User: How does this minibinder sit on its target, a bacterial RidA family protein?

Target: MLDIHNIWQAFVLSVFLVSAPGMTYTVYMTLYTISGGGRFEKAGSYCRVKRVGPFVFVAGLTSMQANGKVYAPYEIYRQSVFIFDKIEDLLAEVGCKMRHIVRTRAFVTDMRDAGGFIRCHGEVFKGIEPVLTGVQAGLTTPGMMVEIEVDAIIHGKKGKISLK

Starting design: GTFILQHALQELAAKGVERVTVDDVVDFYRDDMGASEEDAERLRKKAEEVFKELDGKELAVSDLIARVREIKANL

Structure prediction before any mutation:
Amino acid sequence: MLDIHNIWQAFVLSVFLVSAPGMTYTVYMTLYTISGGGRFEKAGSYCRVKRVGPFVFVAGLTSMQANGKVYAPYEIYRQSVFIFDKIEDLLAEVGCKMRHIVRTRAFVTDMRDAGGFIRCHGEVFKGIEPVLTGVQAGLTTPGMMVEIEVDAIIHGKKGKISLK
Amino acid sequence: GTFILQHALQELAAKGVERVTVDDVVDFYRDDMGASEEDAERLRKKAEEVFKELDGKELAVSDLIARVREIKANL
Repeated sequence: MLDIHNIWQAFVLSVFLVSAPGMTYTVYMTLYTISGGGRFEKAGSYCRVKRVGPFVFVAGLTSMQANGKVYAPYEIYRQSVFIFDKIEDLLAEVGCKMRHIVRTRAFVTDMRDAGGFIRCHGEVFKGIEPVLTGVQAGLTTPGMMVEIEVDAIIHGKKGKISLK
Repeated sequence: GTFILQHALQELAAKGVERVTVDDVVDFYRDDMGASEEDAERLRKKAEEVFKELDGKELAVSDLIARVREIKANL
């Protein structure tokens, strides 16, 4: 049984006070855990995508391919397109859309190359405008220029959310 | 799916390609753009959806780009 902390407890005070006095119910929200297939996931107890109700978190992705080769090595714009394309597919697996992304974080190997990432980000998020943090960091493989993670909140128009 | 399809189609248009099948787009992504076989098959799934929506097996690149822009506007 998965434990839903803090968000459900605040919602429970508004919703479950209608249902029964003194209840301490665990309310199951939609929960998805998507594996990235990495060999250390089990040992490190982590996953690629986690959804709890409307809240969605995607772990950092790079342009690493299943064949062990970096896609578009040393080309940060093409790597960024590739990564956001994978993020789109991963979000779809949990019923989430790109327009639900509220935060992006980018780890770039050289801030002098960040312009290509910014260009891609601007094209992808036109009209969506998530908050963005970019920092310089070392990455695991030569040719890899960027790693991107995102947070999303599934919402309708005007920010309406469901905790189901 | 959508962003790679859009990018591949734009690159094909820039090279003067006017009409494509699903196979043409997937082969270009794998062979010319350097995608792995697995990532090429991810693109195939999205391309097949778009070709099915437009009810054709060989379609104008410009029509495909227009449809993908509509899909992207709803993401």

Reply: The binder's N-terminus and helix 1 meet the target helix carrying F82, D85, E88 and D89. Binder helix 3 adds salt bridges, the preceding loop reaches target Q65 and N67, and the C-terminus rests against target M98. No binder here has been made or tested; all structures and binding effects are predictions.

User: Binder F3, in helix 1, packs against target D85, E88, M98 and V124. Does F3Y improve complementarity?

Reply: No, predicted binding is about unchanged. Tyrosine keeps the same contacts, so its hydroxyl apparently adds little. The starting design remains the baseline.

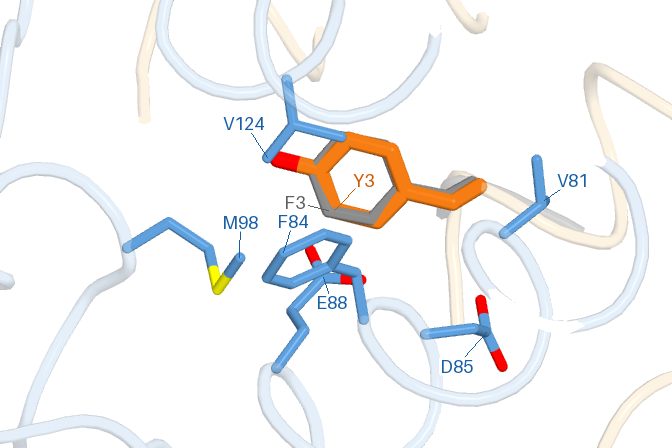
F3Y is shown near target D85, E88, M98 and V124, with the old side chain gray, the new one orange and target residues blue. The close-ups each come from a single predicted structure, whose polar contacts are dashed; the text counts only contacts that most of the models share.

User: The backbone of binder G1 hydrogen-bonds to target D85 and D89, and Y29 in helix 2 touches target Y71. G1I/Y29F would impair recognition. True?

Reply: True, predicted recognition suffers badly, and no reliable pose emerges. Isoleucine may crowd the N-terminus, though either substitution could be responsible.

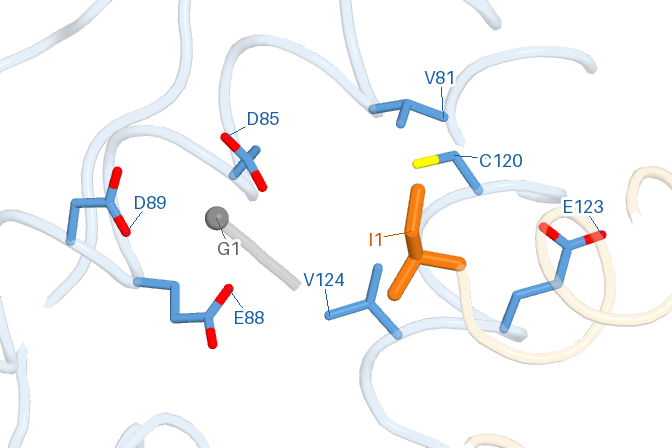
G1I is overlaid on the baseline pose near target D85, E88 and D89.

User: At the other end, binder L75 touches target E88 and M98 and bonds to the M98 and R99 backbone. Should G1H/L75M, changing both termini, keep, gain or lose binding?

Reply: It is likely to lose a great deal. Without a dependable pose, contacts cannot tell us which end matters.

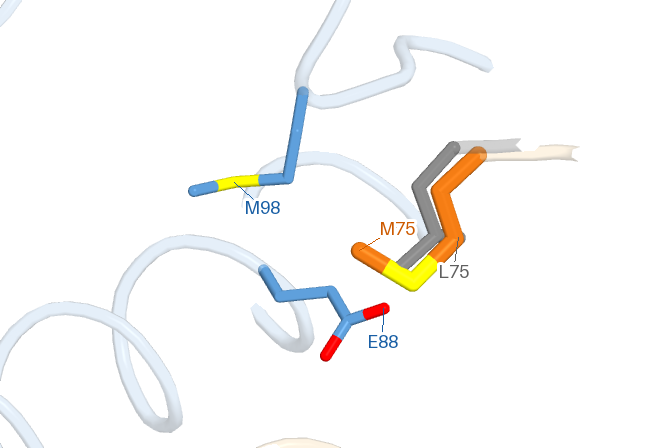
L75M is shown beside target E88 and M98.

User: Binder H7, in helix 1, only grazes target Y77, R78 and V81. H7Q and the baseline bind about equally: true or false?

Reply: False; H7Q is predicted to bind better and becomes the baseline. Glutamine settles against target V81, perhaps because a flexible side chain fits there more easily than a ring.

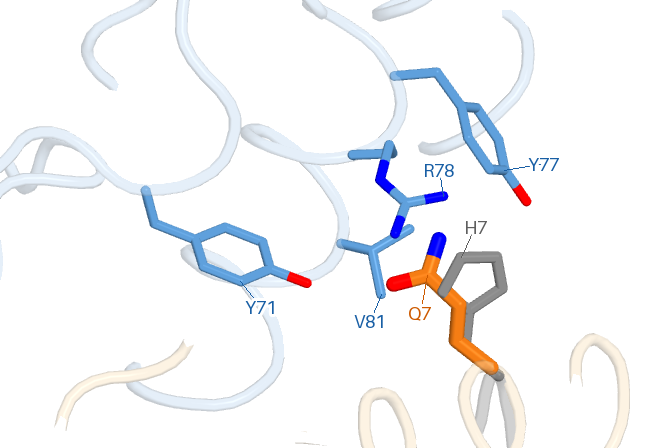
H7Q is shown with target Y77, R78 and V81.

User: Binder G1 now also bonds to target E88, while Y29 still meets target Y71. Which way does binding move with G1I/Y29F on this baseline?

Reply: Sharply downward in the prediction, again without a trustworthy pose. Binder Q7 does not rescue the pair.

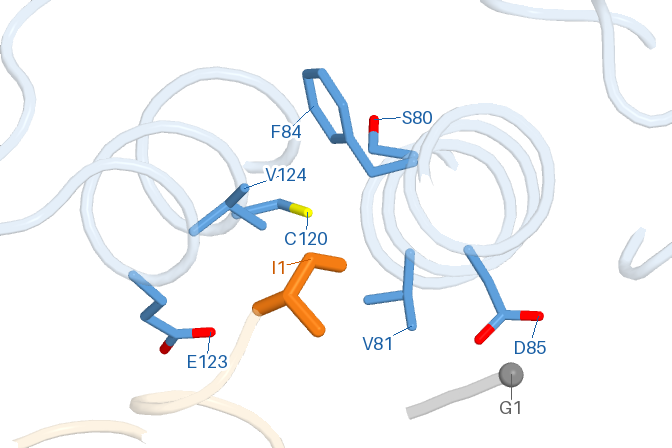
G1I is superimposed on the baseline pose near target F84, D85 and V124.

User: Binder loop residue A35 brushes target Q65 and Y71. In helix 3, E38 touches target A66, while D39 contacts target F82 and forms a salt bridge with K86. Does A35R/E38D/D39R improve the fit?

Reply: No, predicted binding is far worse, and placement is uncertain. D39R would put a positive charge beside target K86, a plausible cause that this design cannot isolate.

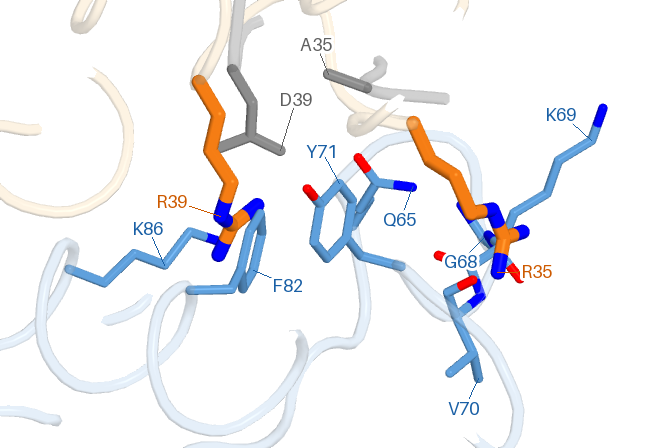
D39R and A35R are overlaid on the baseline pose near target Q65, Y71, F82 and K86.

User: Binder F3 lies against target F84, M98 and V124, and E11 in helix 1 pairs with target R78. F3D/E11A would impair recognition. True?

Reply: True, severe impairment is predicted, with no clear pose. Aspartate would bring charge into a hydrophobic patch edged by acids, and alanine cannot form the salt bridge. Both may contribute.

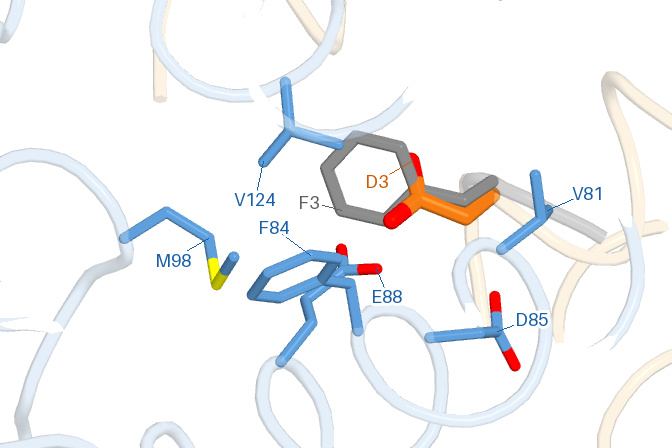
F3D is placed on the baseline pose among target F84, D85, E88, M98 and V124.

User: Binder R42, in helix 3, forms salt bridges with target D85 and D89. E11S/Y29F/R42Y replaces it along with the partners of target R78 and Y71. Is binding kept, gained or lost?

Reply: A large loss is expected, and the pose is unresolved. Removing a positive charge from beside two target acids could explain it, although the other substitutions confound that reading.

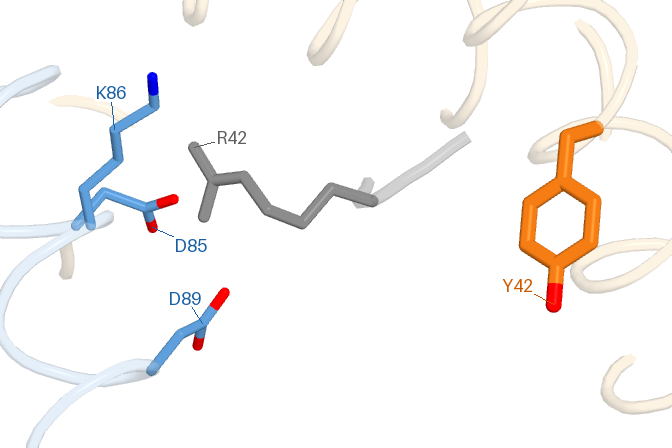
R42Y is overlaid on the baseline pose beside target D85, K86 and D89.

User: Binder I4, in helix 1, rests on target F82 and D85, while E11 pairs with target R78. I4N/E11Q binds about as well as the baseline: true or false?

Reply: False; modelled binding is much worse, with no reliable placement. Polar asparagine probably suits target F82 poorly, and neutralizing binder E11 may add to the cost.

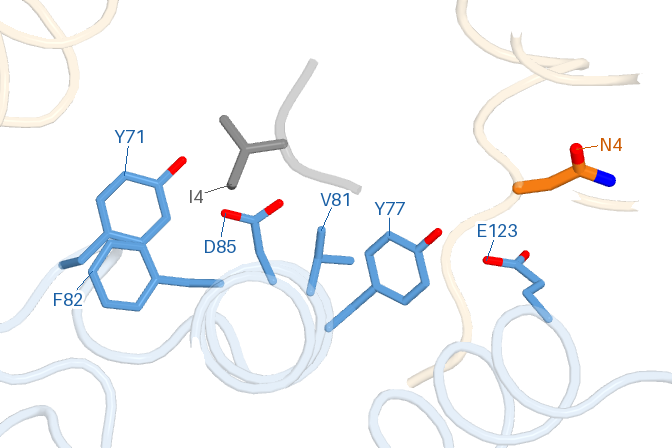
I4N is superimposed on the baseline pose near target V81, F82 and D85.

User: Binder Y29 and E38 touch target Y71 and A66, respectively. Which direction does binding take with Y29H/E38D?

Reply: Steeply downward, as computed. Histidine still meets target Y71, but the shorter aspartate hardly reaches A66. Binder G34 gains a backbone hydrogen bond to target Q65, while binder G1 loses one to target E88. The binder may sit differently, though these small shifts do not clearly explain the drop.

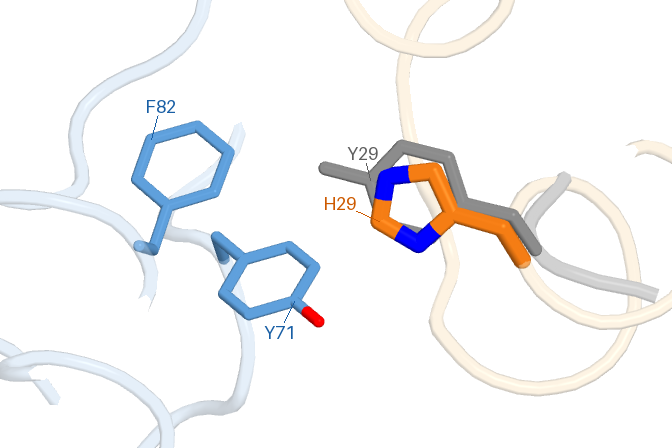
Y29H is shown with target Y71 and F82.

User: Binder loop residue S36 lies against target Q65 and N67, its backbone bonding to Q65. Does S36T improve complementarity?

Reply: No, predicted binding worsens greatly. Threonine keeps those contacts, but binder E38 and R42 lose their packing against target A66 and K86. The extra methyl group may displace the adjoining helix 3.

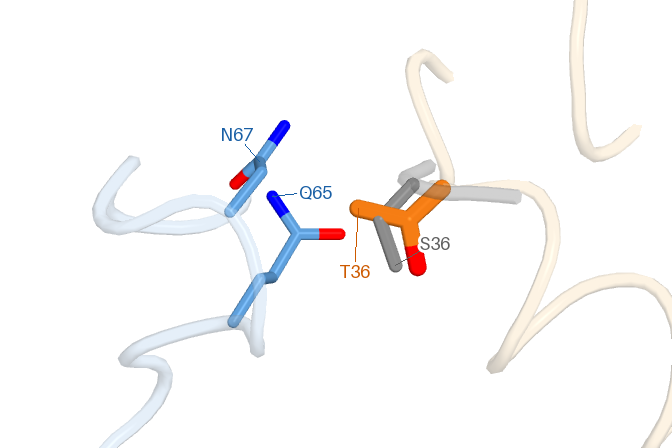
S36T is shown beside target Q65 and N67.

User: I4M replaces the binder isoleucine resting on target F82 and D85. It would impair recognition. True?

Reply: Not true; predicted recognition holds about steady, and the baseline stays. Methionine additionally reaches target Y71 and V81, but binder Y29 and Q7 lose their contacts with those residues, so the changes may cancel.

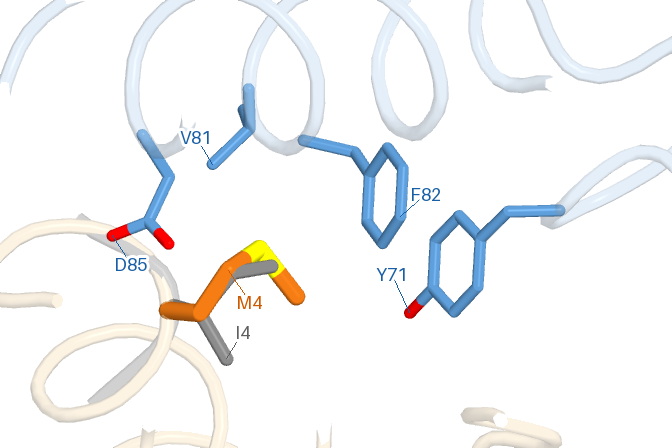
I4M is shown among target Y71, V81, F82 and D85.

User: Binder F3 and L75 both touch target E88 and M98, with F3 also meeting target F84, D85 and V124. Should F3L/L75Y keep, gain or lose binding?

Reply: It is likely to gain, and both substitutions join the baseline. Binder L3 keeps target F84, D85 and V124, leaving E88 and M98 to binder Y75, which also hydrogen-bonds to E88. Binder Q7 slips off target V81. The two new residues may share the patch better, but neither can be credited alone.

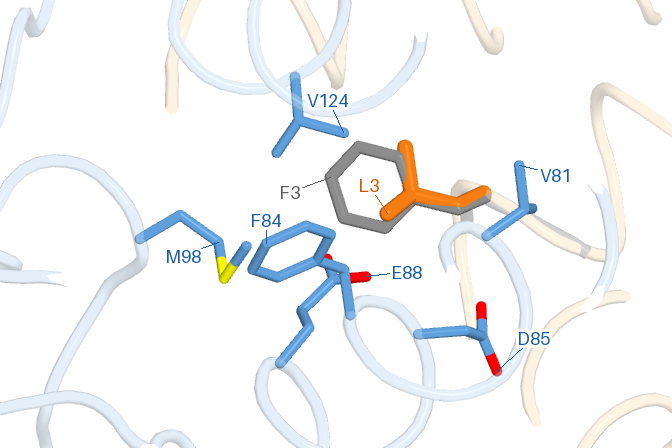
F3L is shown with target F84, D85, E88, M98 and V124.

User: Binder I4 still touches target F82 and D85, loop residue V20 has no lasting target contact, and K72 in helix 4 bonds to target E123's backbone. I4M/V20A/K72I roughly matches the baseline: true or false?

Reply: False; it is predicted to bind better and becomes the baseline. Binder M4 adds target Y71 and V81, binder Q7 regains V81, and I72 only skims target E123. The binder's E11 salt bridge and Y29 packing disappear, and its R42 nears the like charge of target K86. Methionine's reach may help, but I4M alone made little difference earlier, so its companions or the changed background probably matter.

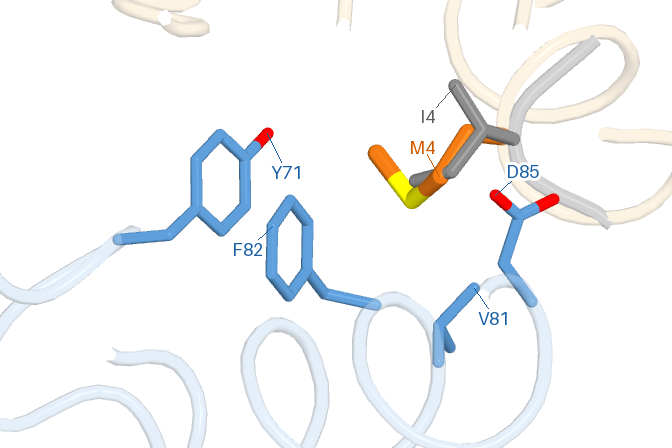
I4M is shown against target Y71, V81, F82 and D85.

User: Binder G1 bonds to target D85 and D89. T2, opening helix 1, bonds to target D85 and E88. Which way does binding move with G1M/T2D?

Reply: Far downward, by prediction. Binder M1 loses the bond to target D85's backbone, and D2 trades hydrogen bonds to target E88 for likely repulsion. Helix 3 also sheds packing, although binder E11 regains target R78. Both bulk and charge may unsettle the N-terminus.

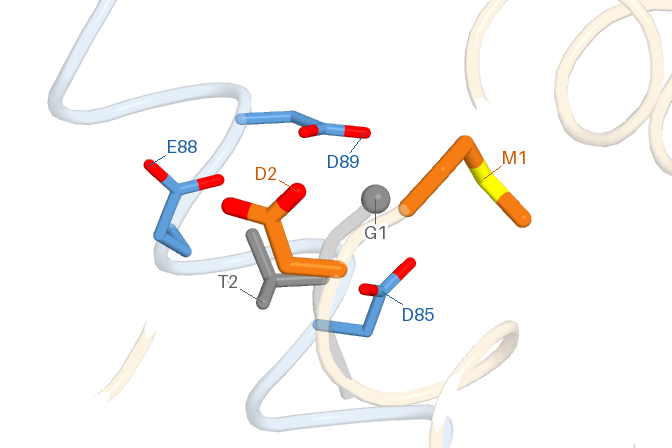
G1M and T2D are shown beside target D85, E88 and D89.

User: Binder A35 lightly touches target Q65 and Y71, and E41 in helix 3 has no persistent target contact. Does A35E/E41D improve the fit?

Reply: No, computed binding is much worse. Binder E35 gains a backbone hydrogen bond to target Q65 and a salt bridge with target K69, so the contacts leave this loss unexplained.

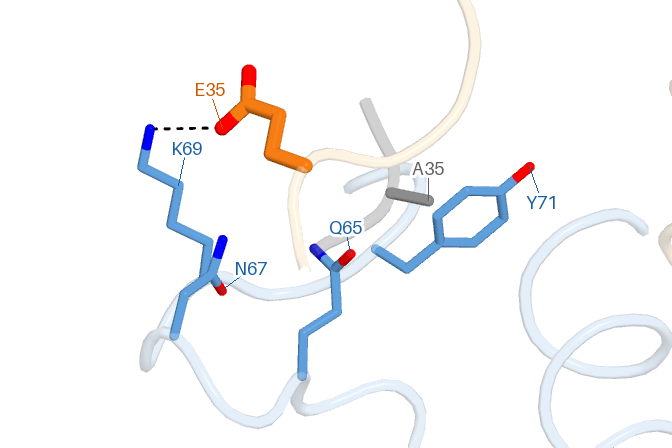
A35E is shown with target Q65, N67, K69 and Y71.

User: G1M/A35R replaces the binder glycine bonded to target D85 and D89 and the alanine grazing target Q65 and Y71. It would impair recognition. True?

Reply: True, predicted recognition falls steeply. Binder R35 bonds to target Q65 and meets Y71 and F82, and binder Q7 and E11 gain contacts. However, binder M1, T2 and S36 lose hydrogen bonds, including those to target D89, E88 and Q65, respectively. Those bonds may matter more than the additions.

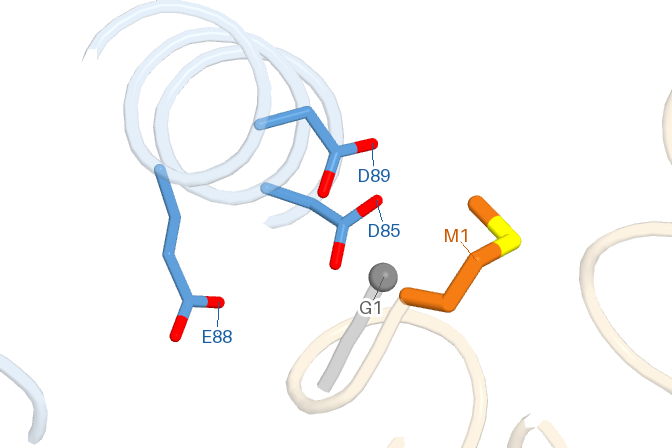
G1M is shown near target D85, E88 and D89.

User: Which design is best overall?

Reply: The one carrying F3L/I4M/H7Q/V20A/K72I/L75Y, which is predicted to bind far better than the start, with a confidently modelled interface.

Final design: GTLMLQQALQELAAKGVERATVDDVVDFYRDDMGASEEDAERLRKKAEEVFKELDGKELAVSDLIARVREIIANY

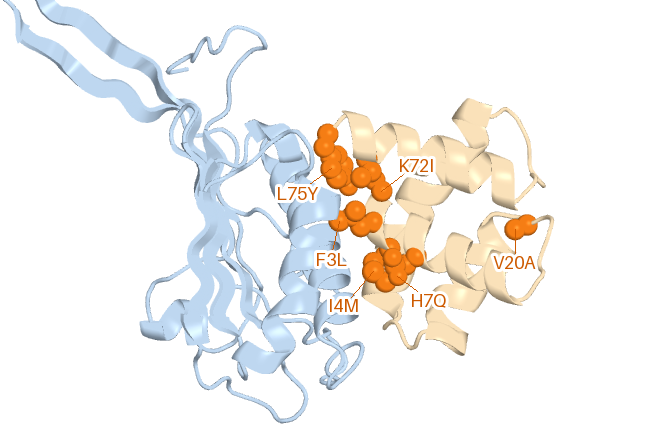
The final complex shows the target in pale blue and the binder in pale orange, with side chains that differ from the start as orange spheres.

User: What does this target want from a binder?

Reply: The predictions favor a compact N-terminus, binder G1 and T2, hydrogen-bonding to target D85, E88 and D89. Beside it they favor hydrophobic side chains: binder L3 against target F84 and V124, and binder M4 across target Y71, V81 and F82. Flexible glutamine suits binder position 7, and tyrosine at 75 offers both packing against target M98 and a hydrogen bond to E88.

The favored designs also keep small S36 beside target Q65 and N67, and E38 reaching target A66. Charges stay complementary, with binder D39 facing target K86 and binder R42 facing target D85 and D89.

The predictions disfavor threonine at binder position 36. They also argue against enlarging positions 1 or 35, putting aspartate at 2 or 3 or asparagine at 4, and replacing Y29, E38, D39 or R42, though that evidence comes only from combined substitutions. Extra contacts do not by themselves mean better predicted binding.